The target's own first methionine anchors this site: it opens a strand that runs alongside the binder, and it offers both a greasy side chain and a free stretch of backbone. The target is a bacterial DUF2470 domain-containing protein, and the binder is a nanobody.

Target sequence: MITETLTDLTPERVIEDARQFFTDEGALHSATIVDESETHITLGMFRSRMAISAFPDALEAGRTRVRVSSLRRTDAVGKFLAFIRTGGTEGAGTATE

Starting nanobody sequence: QVQLQESGGGLVQAGGSLRLSCAASGRTSILERMGWFRQAPGKEREFVTAIDSTGYLLNYADSVKGRFTISRDNAKNTAYLQMNSLKPEDTAVYYCAGRKKGDFDPTGDYDYWGQGTQVTVSS

Structure prediction before any mutation:
């Protein structure tokens, strides 16, 4: 399953938030970092894997496109994307559109 | 009450492109998600892609990643499926679907369905 969304966070902040969300507070199962850069993270978990990439959006300048490739754990993906959506626009309410 | 109508299906050669449209009418403001499913003869219906009401939350099945793009025009209450690099295995009836509020799972139960449009990809 490939899931994409937009955020006002920088690509680097998205990846930092993913690392914290899946290893510190958001994981019901232990997630391990398989690979990481400033704009990508691959997470391993029981019978599942998640790759998160963040990059500038080609159409909406100043916005970051987040792409998640996941094997299972759609619930965890949804919770993470909700987390970064509110974190990026906490003072402004609902992010975009 | 929401009605969905697909258009844009047809016959195309492998490697070609098609653009499907799904026009929504009625109380379209209740739709939180629109999606595309497909069914080939003798196979179960499968999820293809979905888009939420903001237009920014997108989902793709692995089989169409990088070839298909979903978009929507909220002013026209229409979702679009751009299908590129088509393969014979993409041959199916394509159904537009709409969902009210639900969980994050984009493959979950959809409340409204179109009649389907045939896509045939010849080799």
């Amino acid at each position: 399953m490939i899931t994409e969304t937009l955020t006002d966070l920088t690509p680097e902040r998205v990846i930092e938030d993913a690392r914290q969300f899946f290893t510190d507070e958001g994981a019901l199962h232990s997630a391990t970092i398989v690979d990481e850069s400033e704009t990508h993270i691959t997470l391993g978990m029981f019978r599942s894997r998640m790759a998160i990439s963040a990059f500038p959006d080609a159409l909406e300048a100043g916005r970051t496109r987040v792409r998640v490739s996941s094997l299972r754990r759609t619930d965890a993906v949804g919770k993470f994307l909700a987390f970064i959506r509110t974190g990026g626009t906490e003072g402004a309410g609902t992010a975009t559109e | 009450q929401v009605q969905l109508q697909e258009s844009g299906g047809g016959l195309v050669q492998a490697g070609g492109s098609l653009r499907l449209s799904c026009a929504a009418s009625g109380r379209t403001s209740i739709l939180e998600r629109m999606g595309w499913f497909r069914q080939a003869p003798g196979k179960e219906r499968e999820f293809v892609t979905a888009i939420d009401s903001t237009g920014y939350l997108l989902n793709y099945a692995d089989s169409v990643k990088g070839r298909f793009t979903i978009s929507r025009d909220n002013a026209k209450n229409t979702a679009y499926l751009q299908m590129n690099s088509l393969k014979p295995e993409d041959t199916a009836v394509y159904y537009c679907a709409g969902r009210k509020k639900g969980d994050f799972d984009p493959t979950g139960d959809y409340d409204y369905w179109g009649q389907g449009t045939q896509v045939t990809v010849s080799s």

In the starting model, binder residues F47 (framework) and P106 (CDR3) rest against target M1, and the side chain of D62 hydrogen-bonds to M1's backbone. Binder Y60 and L58 pair backbone to backbone with target I2 and E4, while N59 hydrogen-bonds to T3 and K65 lies against I2. CDR2 residue Y56 covers target L6 and E60. On the other side, CDR3 residue F104 sits on T3 and on the helix residues T74, V77, G78 and L81. Every structure here is modelled, and every effect is read from how favorably a structure prediction model rates the interface, not from an experiment. Whether any of these designs really binds is unknown.

Trial 1 combines L57T, G102W and F104Y, and the set is predicted to be strongly harmful against the reference, here the starting design. L57 (CDR2) has only light contact with target T3, E4, T5 and L81, and G102 (CDR3) has no steady partner. F104 is the substantial contact of the three, lying on the target helix. With the edits in place the model finds no reliable placement, so the new contacts cannot be read and no single edit can be blamed. The reference stays unchanged.

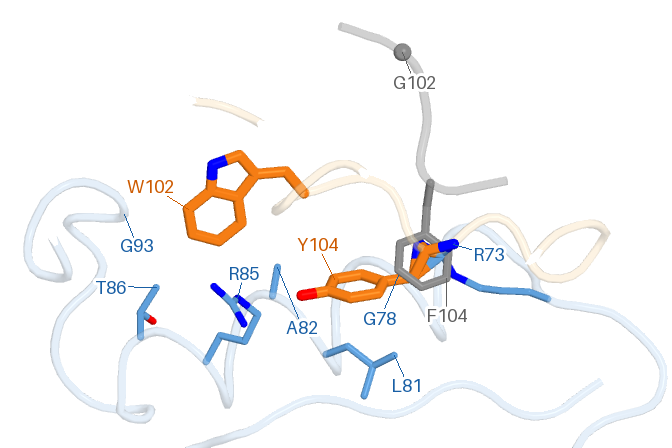
Close-up of F104Y and G102W, with the old side chains gray, the new ones orange and target residues including G78, L81, A82 and R85 blue. Only one of the repeated predictions is pictured each time, with dashes for its possible hydrogen bonds; the text counts only contacts that most of the models share.

Trial 2 tests D52E, L57I and L58F, all in CDR2, and underperforms by a wide margin in silico. D52 makes slight contact with target R85, L57 grazes the strand, and L58 both pairs with E4 through its backbone and rests against it. No dependable arrangement emerges for the edited loop. Bulkier phenylalanine may fit poorly beside the strand, but the contacts cannot confirm this or separate the three edits. The reference is kept.

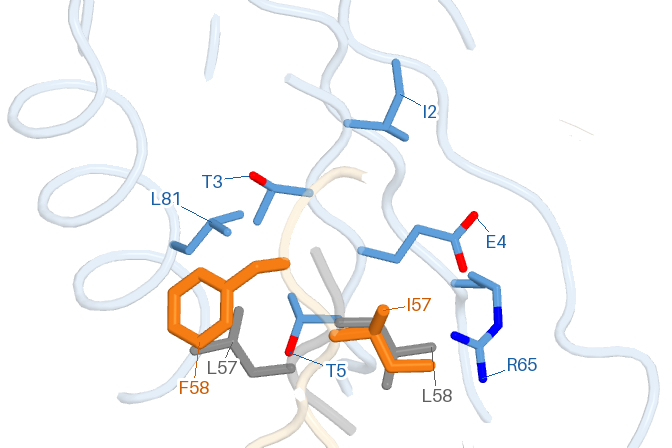
Close-up of L58F and L57I, laid onto the earlier design's pose, with target residues including T3, E4, T5 and L81.

Trial 3 brings S53A, Y56E and L57T together in CDR2, and the predicted effect is positive. Residue 53 touches nothing steadily before or after. Y56 lies on target L6 and E60; E56 still covers L6 and forms salt bridges with R63 and R85, although it also sits near the like-charged E60. T57 replaces leucine's light contacts with a hydrogen bond to T5. Elsewhere, F104 gains K79 and A82 but loses T3 and V77, D105 gains a hydrogen bond to T74, and F47 leaves M1. The gain plausibly owes something to the acid meeting two arginines, though the edits are not separated. All three are carried into the new reference.

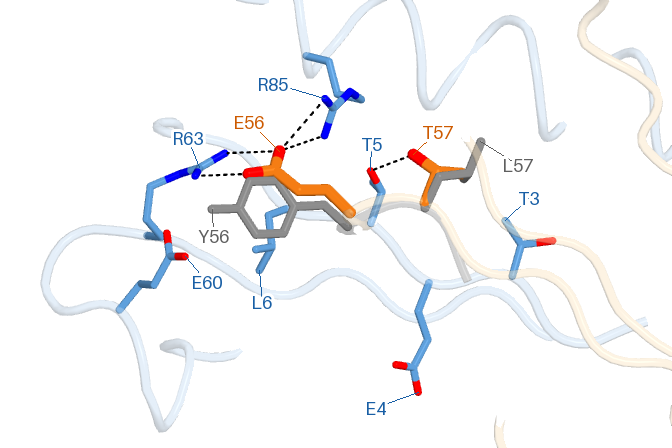
Close-up of Y56E and L57T, with target residues including T5, L6, E60, R63 and R85.

Trial 4 applies E56D, T57A and F104Y, and is predicted to impair binding severely. In the reference, E56 bridges target R63 and R85, T57 hydrogen-bonds to T5, and F104 lies on G78, K79 and A82. The model cannot place the variant reliably. Aspartate keeps the charge but is shorter, and alanine cannot make threonine's side-chain hydrogen bond; either change could contribute. The reference from trial 3 stands.

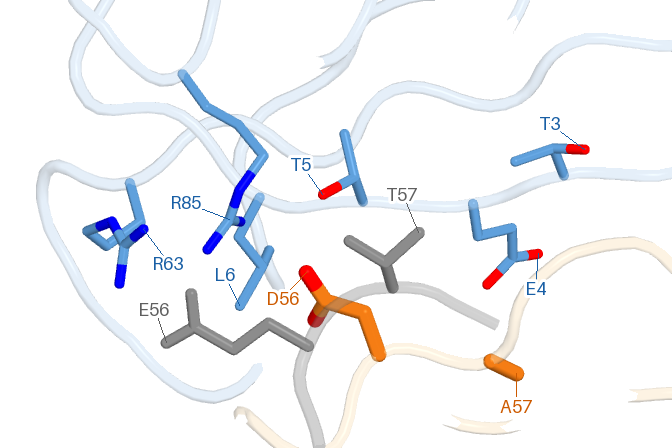
Close-up of E56D and T57A, laid onto the earlier design's pose, with target residues including T5, L6, R63 and R85.

Trial 5 joins L58I, N59V and F104K, and the predicted effect is strongly negative. L58 pairs with target E4 through backbone, N59 hydrogen-bonds to T3, and F104 covers G78, K79 and A82. Once edited, the interface has no trustworthy pose. One likely strain is charge, since K104 would bring a second lysine toward target K79, but valine also gives up asparagine's polar side chain. None of the edits is kept.

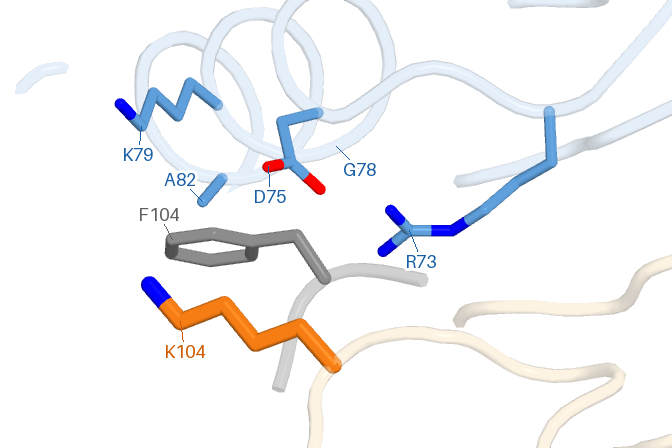
Close-up of F104K, with target residues including D75, G78, K79 and A82.

Trial 6 makes D52S, T54S and F104Y, and outperforms the reference in silico. D52 has no steady contact there, whereas S52 rests on target E97. T54 only skims R85, whereas S54 hydrogen-bonds to R85 and, through its side chain, to the backbone of E97. Y104 keeps F104's contacts with G78, K79 and A82 and adds A95 and E97. Removing an acid close to E97 may ease repulsion, but the three edits share the credit. All of them join the reference.

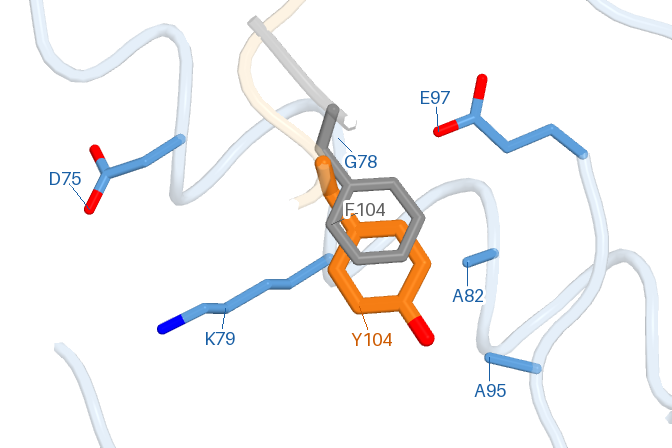
Close-up of F104Y, with target residues including G78, K79, A82, A95 and E97.

Trial 7 introduces L58K, G102W and T107G, and the combination is predicted to be harmless, with no real change. K58 retains the backbone pairing with target E4. W102, like G102, finds no steady partner, and G107 gives up only a light touch on M1 and T74. Small shifts elsewhere roughly offset one another: F47 returns to M1 and Y104 gains D75, while Y104 loses A82 and D105 loses D75. The reference remains that of trial 6.

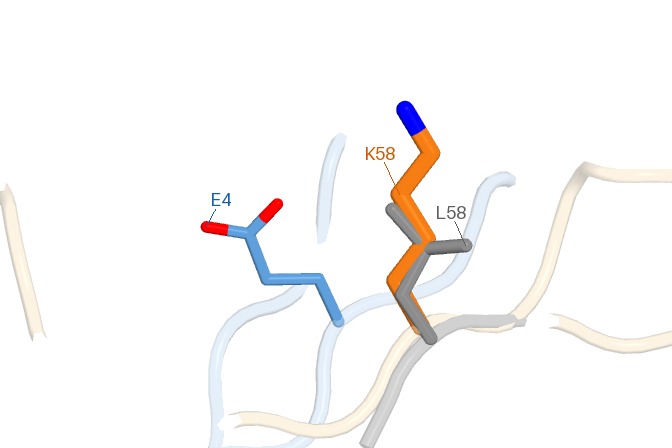
Close-up of L58K, with target residue E4.

Trial 8 pairs L58K with E56Y and Y104F, and it falls far behind the reference in silico. K58 again keeps its backbone pairing with target E4. Y56 still lies on L6 and R85 but has no salt bridge to R63 or R85, while F104 loses A95 and keeps G78, K79, A82 and E97. Loss of the negative charge between two arginines is a reasonable suspect, yet Y104F changes at the same time. Nothing is carried forward.

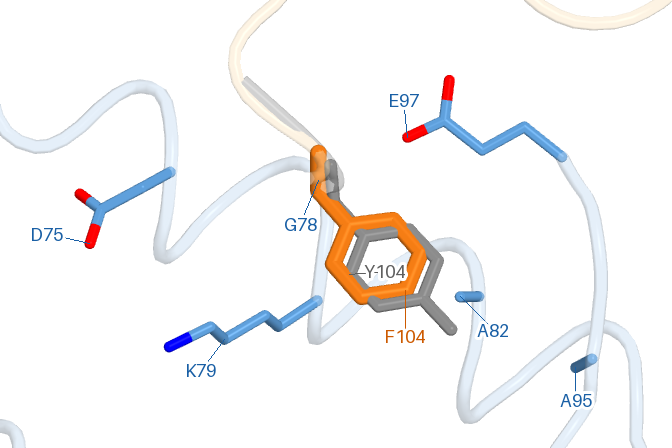
Close-up of Y104F, with target residues including G78, K79, A82, A95 and E97.

Trial 9 tries R33N, S52R and T57Q, and is predicted to be very harmful. R33 (CDR1) forms a salt bridge with target E97, S52 rests on the same glutamate, and T57 hydrogen-bonds to T5. The variant has no pose solid enough to interpret. R33N removes a positive charge that suits E97, which may matter; S52R adds one nearby, so charge alone does not settle the result. The reference is unchanged.

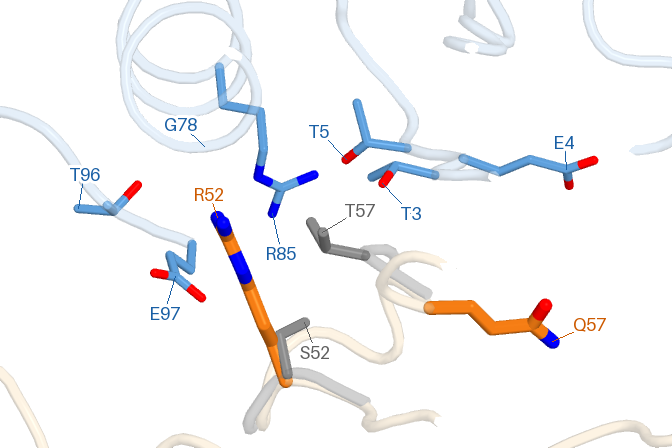
Close-up of T57Q and S52R, laid onto the earlier design's pose, with target residues including T5, R85, T96 and E97.

Trial 10 combines L58K, K101E and G102W, and is predicted to improve binding. K58 preserves the backbone pairing with target E4, and residue 101 has no steady contact in either form. W102 now lies on T96 and E97, and its side chain hydrogen-bonds to the backbone of T96. F47 regains M1, S52 gains a hydrogen bond to E97, and S54 gains one through its backbone; D105 loses D75. The tryptophan's broad surface is a likely contributor, but it made no such contact in trial 7, so its surroundings appear to matter. All three edits enter the reference.

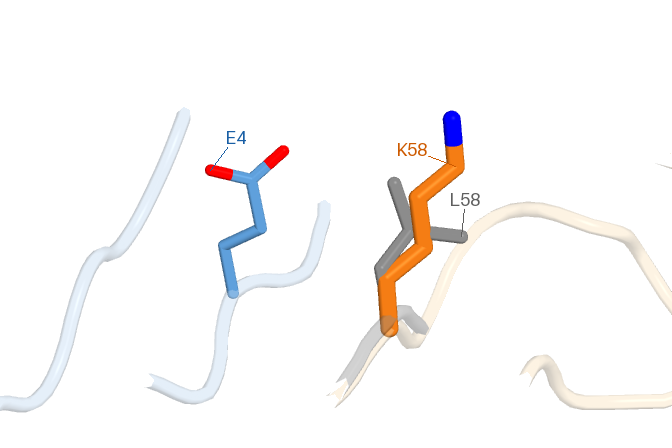
Close-up of L58K, with target residue E4.

Trial 11 changes S52D, T57L and K58I, and underperforms the reference in silico, though the model still gives a readable interface. D52 gains a salt bridge with target R85 but loses S52's contacts with E97. L57 trades its T5 hydrogen bond for contact with L81, and I58 keeps the backbone pairing with E4. Both S54 hydrogen bonds to E97 disappear, as does W102's bond to the T96 backbone. Placing an acid near E97 may help explain the losses there. The reference holds.

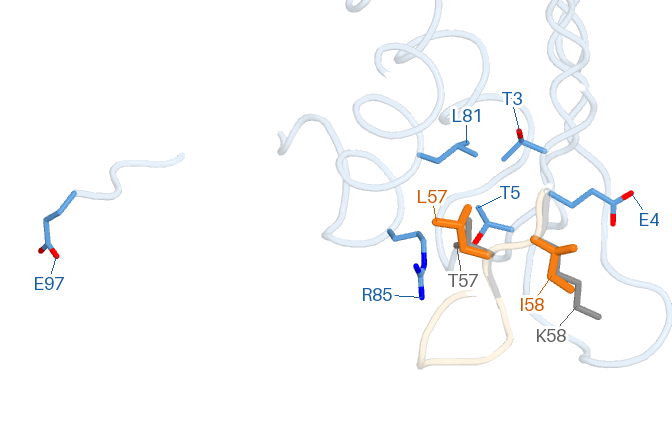
Close-up of T57L and K58I, with target residues including E4, T5, L81 and R85.

Trial 12 puts E56Y, T57I and Y104F together, and the predicted effect is strongly negative. Y56 rests on target R85 and hydrogen-bonds to T5 through its backbone, but the salt bridges with R63 and R85 are gone. I57 loses the T5 hydrogen bond and keeps only faint strand contacts. F104 retains D75, G78 and K79, so its listed contacts do not explain the drop; W102 also loses T96. Swapping charge and polarity for greasier side chains probably costs something here. The reference stays.

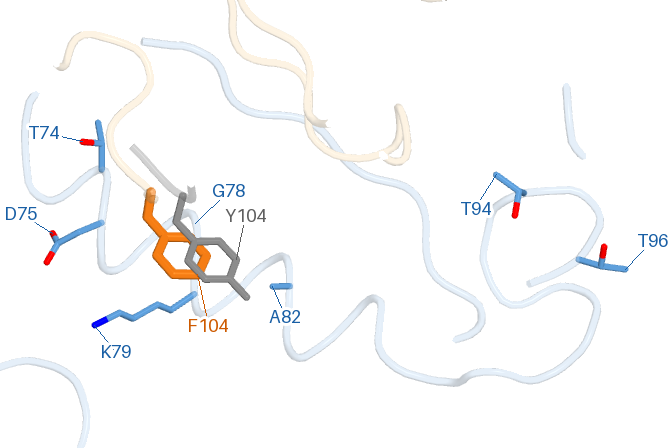
Close-up of Y104F, with target residues including D75, G78, K79, A82 and T96.

Trial 13 applies S54A, T57S and Y104R, and is predicted to impair binding greatly. S54 hydrogen-bonds to target E97 through both side chain and backbone, T57 bonds to T5, and Y104 lies on D75, G78 and K79. The edited version yields no reliable pose. Arginine could be drawn to D75 but repelled by K79, while alanine drops serine's hydroxyl; the trial cannot weigh these against each other. All three edits are dropped.

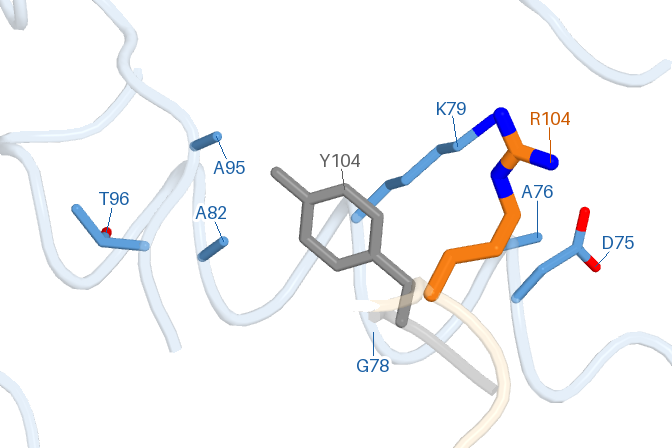
Close-up of Y104R, laid onto the earlier design's pose, with target residues including D75, G78, K79 and A82.

Trial 14 tests K58M, Y104E and D105N, and falls well short of the reference in silico. K58 holds the backbone pairing with target E4, Y104 covers D75, G78 and K79, and D105 hydrogen-bonds to T74. No settled interface is modelled after the edits. E104 might attract K79, but it would also face the like charge of D75 and lacks tyrosine's aromatic ring. The reference is retained.

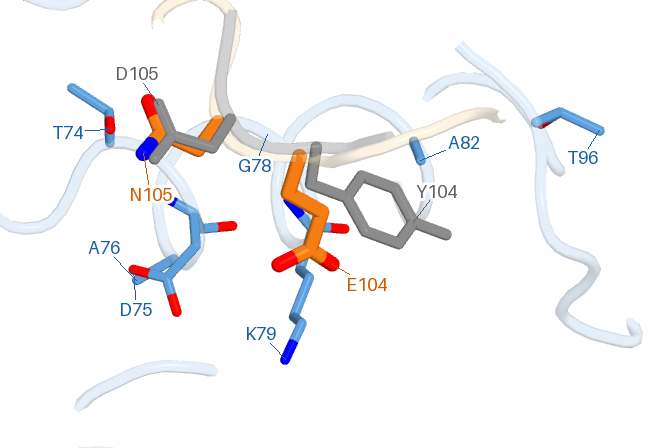
Close-up of Y104E and D105N, laid onto the earlier design's pose, with target residues including T74, D75, G78 and K79.

Trial 15 sets S54K, E56Y and Y104Q against the reference, and the result is predicted to be severely harmful. S54 holds target E97, E56 bridges R63 and R85, and Y104 covers the helix at D75, G78 and K79. The model again offers no firm placement. Exchanging E56 for an uncharged residue gives up its attraction to the arginines, a plausible cost, but all three edits disturb working contacts. None is adopted.

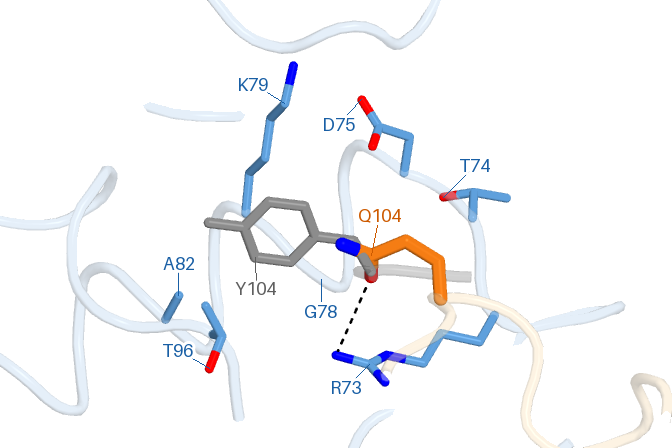
Close-up of Y104Q, with target residues including T74, D75, G78 and K79.

Trial 16 makes K58I, Y104L and T107I, and is predicted to be much worse than the reference. I58 keeps its backbone pairing with target E4, and I107 makes better contact with M1 than T107 does. L104, however, reaches only G78, losing D75 and K79, and D105 loses its hydrogen bond to T74. Leucine lacks tyrosine's aromatic surface and hydroxyl, which fits the thinner contact, though the edits remain entangled. The reference does not change.

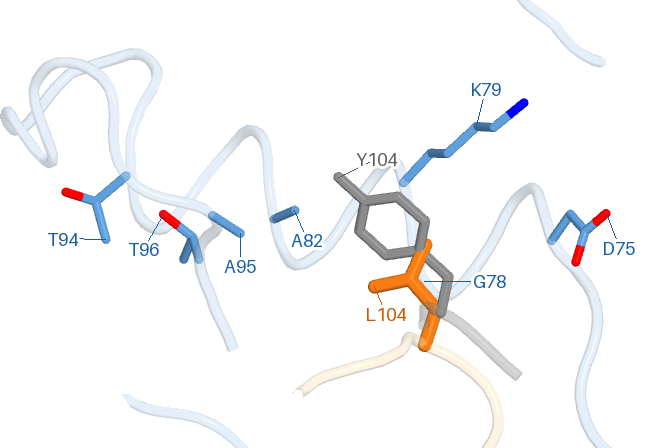
Close-up of Y104L, with target residues including D75, G78, K79 and A82.

The best design is therefore the one from trial 10, predicted to be far better than the start. It carries D52S, S53A, T54S, Y56E, L57T, L58K, K101E, G102W and F104Y.

Best design sequence: QVQLQESGGGLVQAGGSLRLSCAASGRTSILERMGWFRQAPGKEREFVTAISASGETKNYADSVKGRFTISRDNAKNTAYLQMNSLKPEDTAVYYCAGRKEWDYDPTGDYDYWGQGTQVTVSS

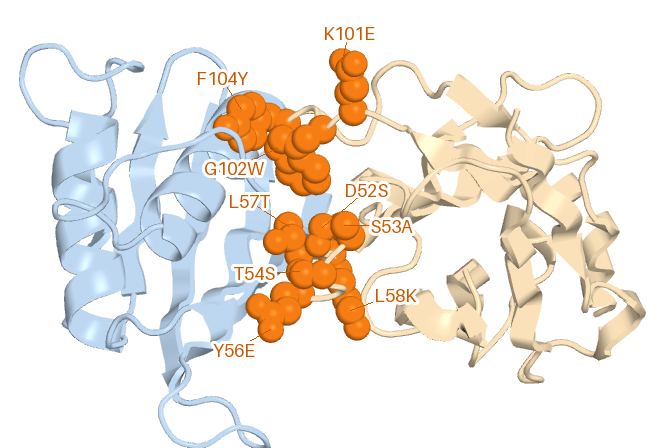
The whole final complex, with the target pale blue, the binder pale orange and the side chains that differ from the start shown as orange spheres.

For this target, the predictions favor a binder that keeps its backbone pairing with I2 and E4, through Y60 and residue 58, and its contacts around M1, through F47, D62 and P106. These were never edited except at 58, where lysine is tolerated and isoleucine, phenylalanine and methionine appear only in losing sets. Because isoleucine can keep the pairing and still lose, the contacts do not explain that preference.

At position 56, the predictions favor glutamate, whose negative charge suits R63 and R85. Aspartate and a return to tyrosine lose, always alongside other edits. At 57, a small polar threonine that bonds to T5 is favored; alanine, serine, glutamine, leucine and isoleucine all sit in losing combinations. Around E97, serines at 52 and 54 fare best. An acid at 52 is best avoided, as are alanine or lysine at 54, with the same caution about shared blame.

In CDR3, position 104 favors an aromatic side chain on the helix around G78 and K79, with tyrosine best in the current setting. Phenylalanine served earlier references but loses in both sets that restore it, while charged residues, glutamine and leucine also lose in company. Tryptophan at 102 can add contact with T96 and E97, and D105 offers a hydrogen bond to T74.

Context deserves equal weight. L57T, G102W and F104Y fail together in trial 1, yet each later belongs to a set that is predicted to help. An edit that loses in one background may merit another test once its neighbors have changed.